The target is a DUF4362 domain-containing protein from Bacillaceae.

Target sequence: MKIQYKKYALPIVSLALFTLIGCANNEKNNNKNETYTFEASKKRGDIIENNDKIYNIEKLDTFVENYNSNKDDSVRITKFNNKNEPIIIDLTVKKEKGSTSIYYDVDYTKTSEKHNENKDIQYSNNTCQKIQKDTGDNKVTYKLECPDTINLITAPK

Starting binder: MKIELTKVGSRYHFTFAGMRFELDADEHLSFQMRPLPDSEPKPETGDEPALLFAGVREALAEIKAAQ

Co-folded model of the target and the binder:
């Protein structure tokens, strides 16, 4: 049992008390983490990409509109791989005097999948200057400019 | 949360929540972070990634402003 992380001795928990430690969790790599499952992400209202299905994409449309209107906004995009492991992307519009930035913050700690062969990177950020929605014949692509272009998500029409 | 960056060559090192990181940042304040080999694993604790991103961003901005 894992008490390991000791849940039951928690009265001083407001303070601290453990058993240790030996382990976090079994195969605890874990995303046995219920906070980042598909159902939890959907309940939280994330924009989700899961294989070829995209959920809550209208929140990204709202984000683009708010960026274009110089309004603050933030959204989370959670992308799942074939093993149901998520990559968590947080976009934040930040207005400052005379400029607007978009922070593109990515958390890779919940996936075992290589990201462009840099599997040891746990967190990355780009500070971007623009987000735009490109509508093509059969698809819509949301792009960030940072100074390089990042293809954020591509959806069918 | 205050993050103190120590320059080591062309990169920075820092500690956050008991873990040690190497930070590679460019002139546009974009950055990547990876654990140092001697970093201890950390327990999962909720919204720490948001605090980490904000703290690193603030620390890099202060360095840039001092130049």
């Amino acid at each position: 049992m894992k008490i390991q992380y000791k849940k039951y001795a928690l009265p001083i928990v407001s303070l601290a008390l453990f058993t240790l430690i030996g382990c976090a969790n079994n195969e605890k790599n874990n995303n046995k983490n219920e906070t980042y499952t598909f159902e939890a992400s959907k309940k939280r209202g994330d924009i989700i990409e899961n294989n070829d299905k995209i959920y809550n994409i209208e929140k990204l449309d709202t984000f683009v509109e708010n960026y274009n209107s110089n309004k603050d906004d933030s959204v989370r995009i959670t992308k799942f791989n074939n093993k149901n492991e998520p990559i968590i992307i947080d976009l934040t519009v930040k207005k400052e005097k005379g400029s607007t930035s978009i922070y593109y913050d990515v958390d890779y700690t919940k996936t075992s999948e290589k990201h462009n062969e840099n599997k040891d990177i746990q967190y990355s950020n780009n500070t971007c200057q623009k987000i735009q929605k490109d509508t093509g014949d059969n698809k819509v692509t949301y792009k960030l400019e940072c100074p390089d272009t990042i293809n954020l998500i591509t959806a069918p029409k | 949360m205050k993050i103190e960056l120590t320059k080591v060559g062309s990169r920075y090192h820092f500690t956050f929540a008991g873990m040690r990181f190497e930070l590679d940042a460019d002139e546009h304040l974009s950055f990547q972070m990876r654990p140092l080999p001697d970093s201890e694993p950390k327990p999962e604790t909720g919204d720490e990634p948001a605090l980490l991103f904000a703290g690193v961003r603030e620390a890099l901005a202060e360095i840039k402003a001092a130049q």

All structures and binding effects here are computed predictions, not measurements.

## Step 1: Position 52

Problem: Does mutating Leu52 to Phe in the binder's helix help?

Solution: The variant is predicted to bind worse. Either residue rests against target Tyr123, but binder Glu44 loses its salt bridge to target Lys110. The bulkier ring may disturb nearby packing.

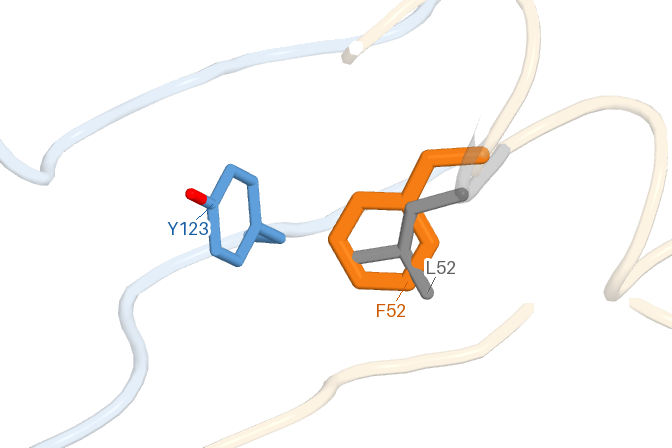
Leu52 to Phe beside target Tyr123, with the old side chain gray, the new orange and the target blue. These views use one predicted model apiece and draw its polar contacts as dashes; a bond that most other predictions lack is treated as absent in the text.

## Step 2: Positions 49 and 53

Problem: What about Pro49 to Tyr and Phe53 to His, both in the helix?

Solution: Predicted binding is far worse, with no reliable pose. Both original residues touch target Tyr123, and Phe53 also reaches target Asp105, Val106, Ser124 and Asn125. Either mutation could spoil this patch.

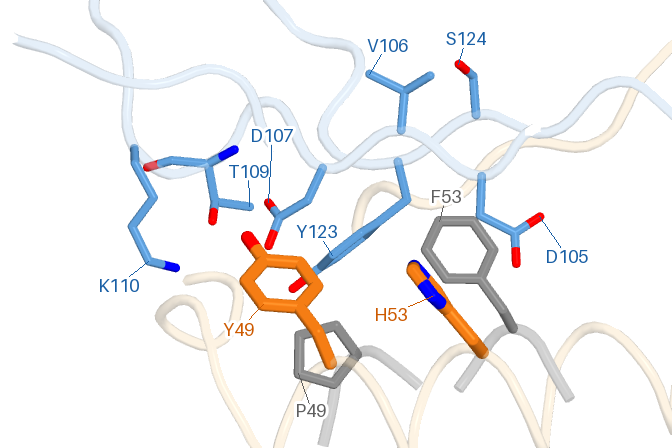
Pro49 to Tyr and Phe53 to His on the incumbent's pose, near target Asp105 and Tyr123.

## Step 3: Position 53

Problem: How does Phe53 to Tyr fare alone?

Solution: It is predicted to bind worse, and its placement is uncertain. Tyrosine adds only a hydroxyl, suggesting that the site lacks room or a suitable partner for it.

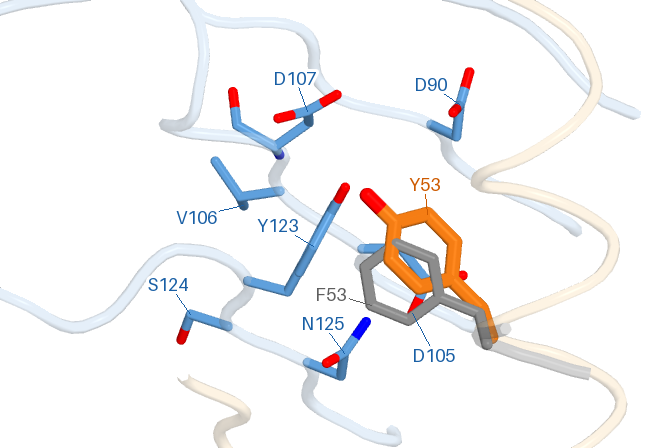
Phe53 to Tyr among target Asp105, Tyr123 and Asn125.

## Step 4: Positions 21 and 33

Problem: What do Phe21 to Val and Met33 to Ser do in strands 3 and 4?

Solution: They make predicted binding far worse, leaving no dependable pose. Both original side chains lean on target Tyr123, so shrinking them probably strips hydrophobic cover from its ring.

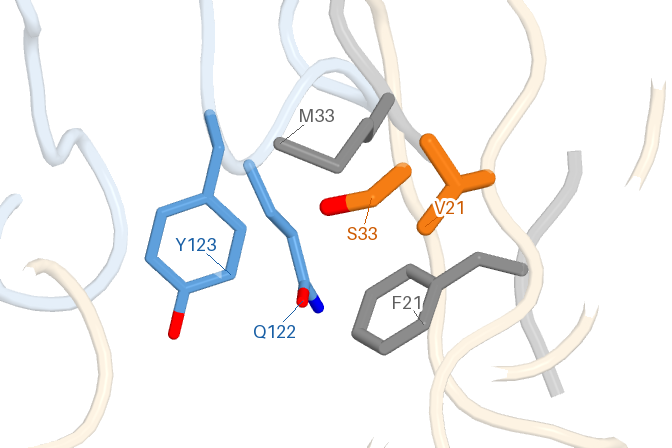
Phe21 to Val and Met33 to Ser on the incumbent's pose, by target Gln122 and Tyr123.

## Step 5: Position 46

Problem: Does Gly46 to Leu, early in the helix, matter?

Solution: Predicted binding is about the same, so the incumbent stays. Glycine grazes target Tyr36, while leucine brushes target Lys110 and Tyr123 in a shifted pose. New hydrogen bonds elsewhere, to target Tyr36 and Tyr123, may offset the loss of binder Glu44's salt bridge.

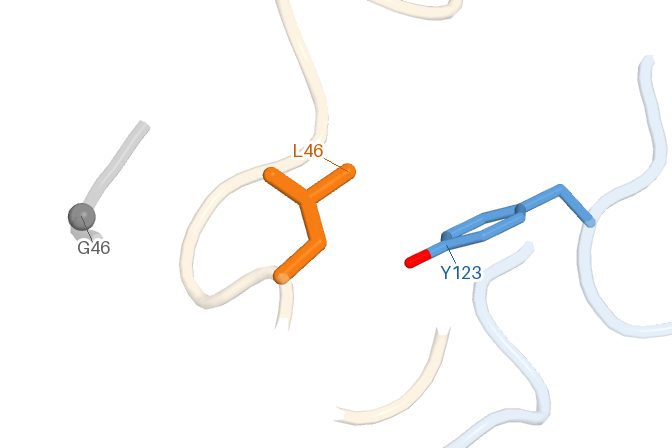
Gly46 to Leu near target Tyr123, with the old binder overlaid on the new pose.

## Step 6: Positions 34 and 53

Problem: What follows from Arg34 to Val in strand 4, plus Phe53 to Val?

Solution: This pair is predicted to bind far worse and cannot be placed reliably. Arg34 lies against target Asp120 and Ile121, forming a salt bridge with the former. Valine supplies neither that charge nor Phe53's broad surface.

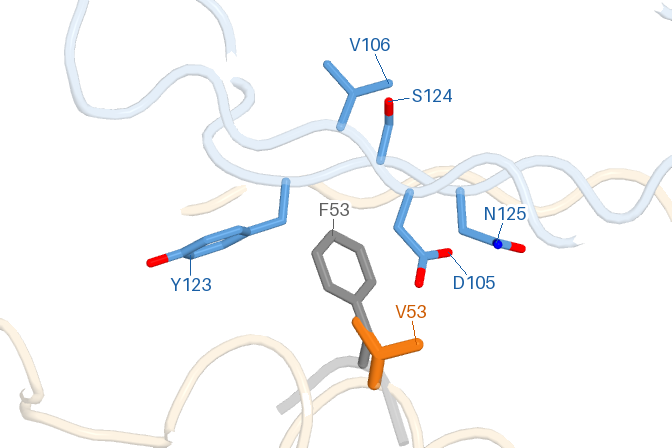
Phe53 to Val on the incumbent's pose, near target Asp105 and Tyr123.

## Step 7: Positions 34 and 53 again

Problem: And Arg34 to Leu with Phe53 to Asn?

Solution: Again predicted binding is far worse, without a trustworthy pose. Leucine cannot form the salt bridge to target Asp120, and asparagine is small and polar beside phenylalanine. Either loss may be responsible.

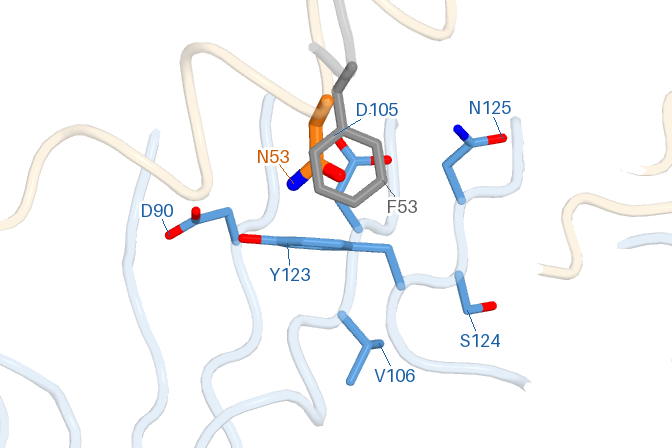
Phe53 to Asn among target Asp105, Tyr123 and Asn125.

## Step 8: Positions 47 and 49

Problem: How does the helix take Asp47 to Glu and Pro49 to Val?

Solution: The variant is predicted to bind better and becomes the incumbent. Neither residue at 47 makes steady contact, and valine, like proline, meets target Tyr123. Binder Glu44 loses its salt bridge and Phe53 its contact with target Val106, so contacts do not explain the gain.

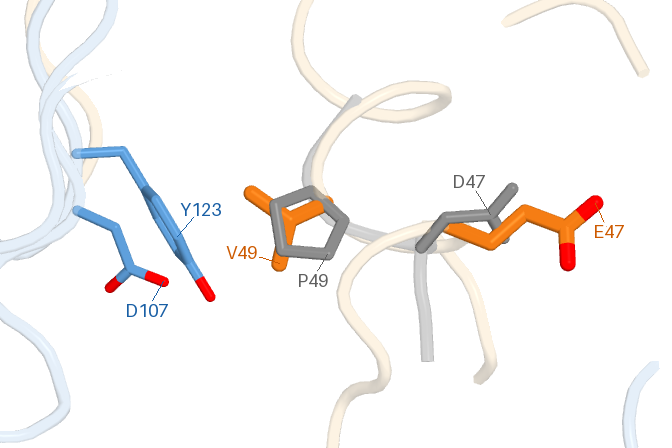
Asp47 to Glu and Pro49 to Val near target Asp107 and Tyr123, with the old binder overlaid on the new pose.

## Step 9: Positions 44 and 53

Problem: What happens with Glu44 to Asp, in a loop, and Phe53 to Trp?

Solution: Predicted binding worsens. Asp44 keeps a hydrogen bond to target Tyr123 and forms a salt bridge with target Lys110, but sits near negatively charged target Asp107. Tryptophan gives up contact with target Ser124. Repulsion or a poorly fitting ring could be the cause.

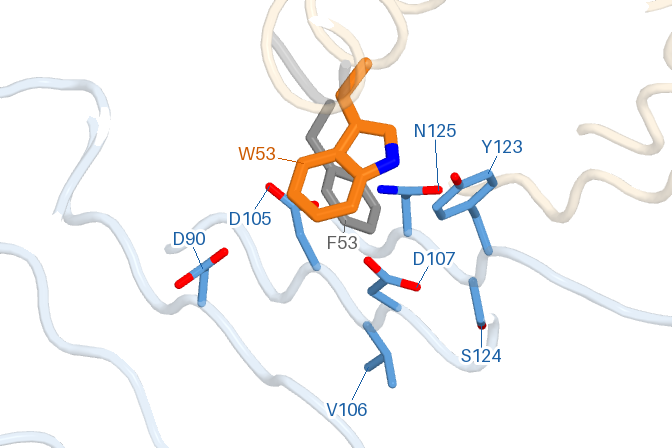
Phe53 to Trp among target Asp105, Tyr123 and Ser124.

## Step 10: Positions 33 and 46

Problem: Do Met33 to Trp and Gly46 to Tyr suit the target?

Solution: Together they are predicted to bind far worse, with no settled pose. Met33 makes backbone hydrogen bonds with target Gln122 and Tyr123, while Gly46 only skims target Tyr36. Either large ring might crowd the interface.

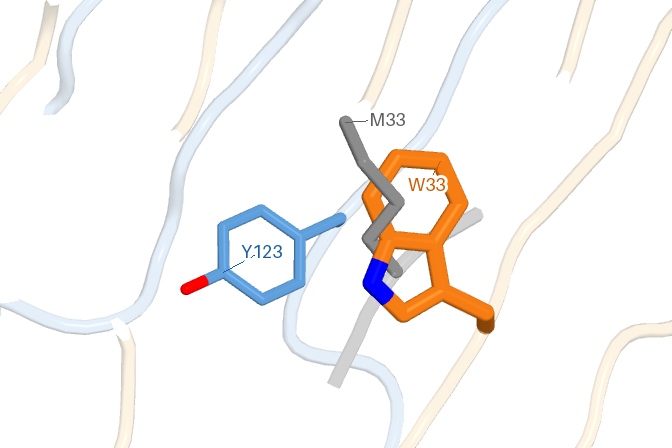
Met33 to Trp beside target Tyr123.

## Step 11: Position 33

Problem: What about Met33 to Ile alone?

Solution: It is predicted to bind better and is carried forward. The backbone bonds and packing against target Tyr123 persist. Isoleucine's branched side chain favors strands, so it may steady the pairing while staying hydrophobic.

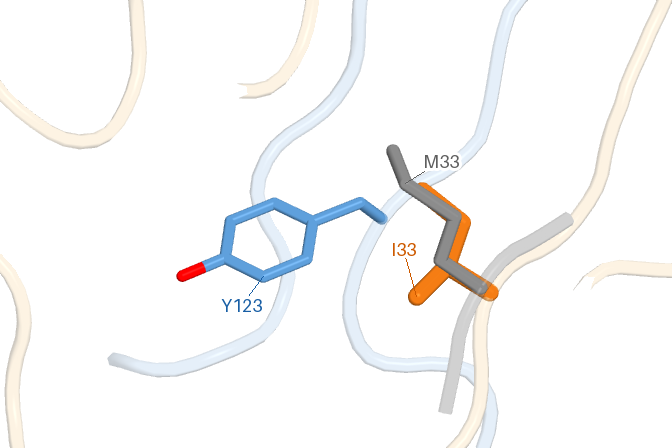
Met33 to Ile beside target Tyr123.

## Step 12: Positions 44 and 45

Problem: How does the loop respond to Glu44 to Leu and Thr45 to Ala?

Solution: Predicted binding improves, and both mutations are kept. The incumbent's Glu44 hardly reaches the target, whereas Leu44 nestles against target Tyr123 and hydrogen-bonds through its backbone to target Lys110. Position 45 stays peripheral. Leucine seems the likelier contributor, though neither mutation is tested alone.

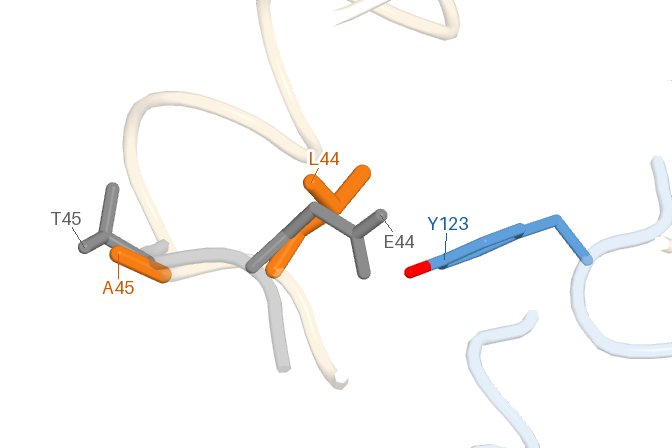
Glu44 to Leu and Thr45 to Ala near target Tyr123, with the old binder overlaid on the new pose.

## Step 13: Positions 30 and 35

Problem: Do Ser30 to Asn and Pro35 to Gly, along strand 4, change things?

Solution: Predicted binding is essentially unchanged, and neither is kept. Asn30 retains the hydrogen bond to target Thr127's backbone and adds contact with target Asn126. Gly35 trades packing against target Gln122 for a backbone hydrogen bond.

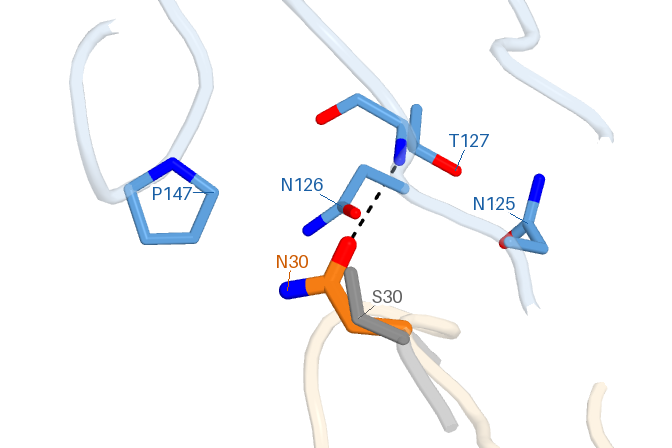
Ser30 to Asn near target Asn126 and Thr127.

## Step 14: Positions 32 and 35

Problem: What of Gln32 to Lys and Pro35 to Leu on that strand?

Solution: The variant is predicted to bind about as well, so the incumbent stands. The new residues still touch target Ile121 and Gln122, respectively, suggesting tolerant positions, although binder Leu44 loses its hydrogen bond to target Lys110.

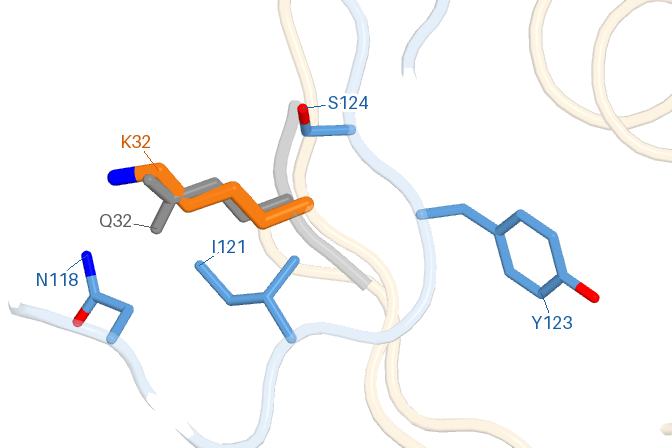
Gln32 to Lys near target Ile121.

## Step 15: Positions 43 and 53

Problem: How do Pro43 to Leu, in the loop, and Phe53 to Arg fare?

Solution: Predicted binding is far worse. Leu43 firms up a glancing contact with target Thr109, while binder Leu44 loses its hydrogen bond. Arg53 gains a salt bridge to target Asp90 but leaves target Tyr123, Ser124 and Asn125, apparently a poor trade.

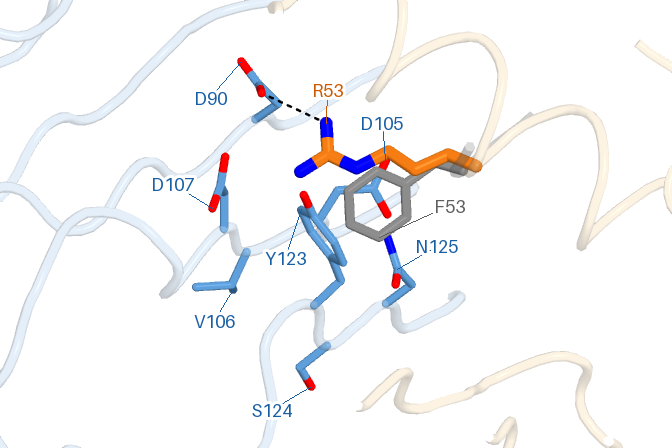
Phe53 to Arg among target Asp90, Asp105 and Tyr123.

## Step 16: Positions 49 and 52

Problem: What comes of Val49 to Ala and Leu52 to Arg?

Solution: The pair is predicted to bind far worse, and no convincing pose emerges. Both original residues press against target Tyr123. Shortening one and charging the other probably erodes the ring's hydrophobic surroundings.

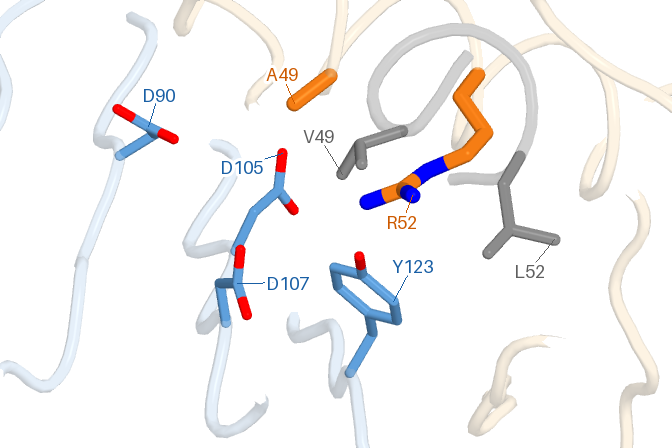
Val49 to Ala and Leu52 to Arg near target Asp107 and Tyr123.

## Step 17: Positions 32 and 53

Problem: Does Gln32 to Arg with Phe53 to Ile help?

Solution: No, predicted binding is far worse. Arg32 still meets target Ile121, but Ile53 retains only target Asp105 among phenylalanine's partners. Hydrophobicity without the ring's reach seems insufficient.

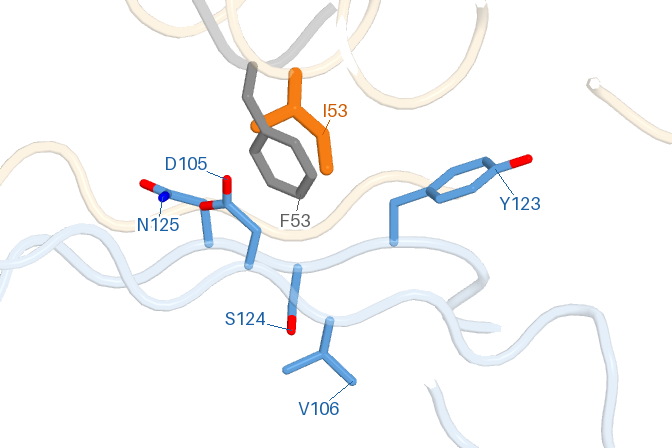
Phe53 to Ile among target Asp105, Tyr123 and Asn125.

## Step 18: Positions 32 and 52

Problem: What do Gln32 to Ser and Leu52 to His bring?

Solution: This variant is predicted to bind far worse. Their respective contacts with target Ile121 and Tyr123 survive, leaving the drop unexplained, though these polar replacements may pack less favorably.

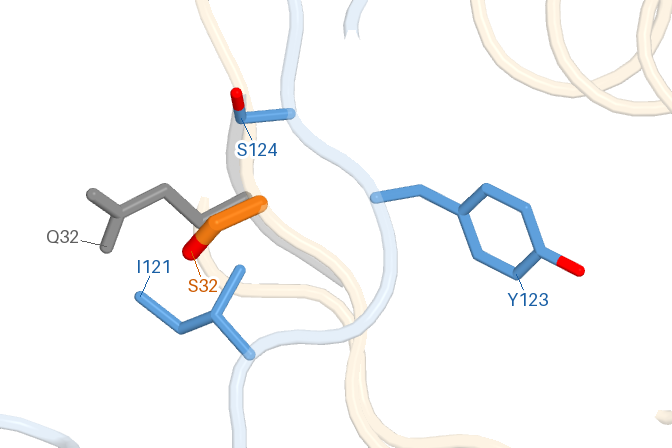
Gln32 to Ser near target Ile121.

## What this target wants

The best design comes from step 12 and is predicted to bind far better than the start. It carries Met33 to Ile, Glu44 to Leu, Thr45 to Ala, Asp47 to Glu and Pro49 to Val.

Final binder: MKIELTKVGSRYHFTFAGMRFELDADEHLSFQIRPLPDSEPKPLAGEEVALLFAGVREALAEIKAAQ

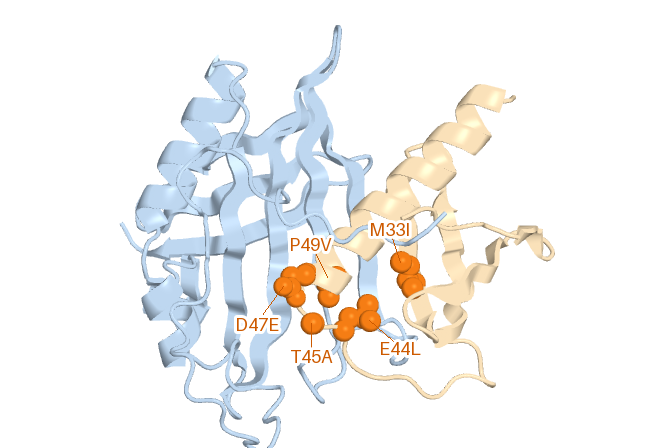
The final complex, with the target pale blue, the binder pale orange and mutated side chains as orange spheres.

The predictions favor a binder strand whose Phe31 and Ile33 pair with the target's backbone at Gln122, Tyr123 and Asn125, and aliphatic side chains at binder positions 33, 44, 49 and 52 around target Tyr123. They also favor phenylalanine at 53: every variant replacing it fares worse, though only tyrosine is tested alone. Binder Arg34 and Arg57 add salt bridges to target Asp120 and Asp105, while binder positions 30, 32 and 35 tolerate some substitutions.

Around target Tyr123, the predictions argue against very small, polar or charged replacements, and against larger rings at binder positions 33, 49 and 52, although most of that evidence comes from paired mutations.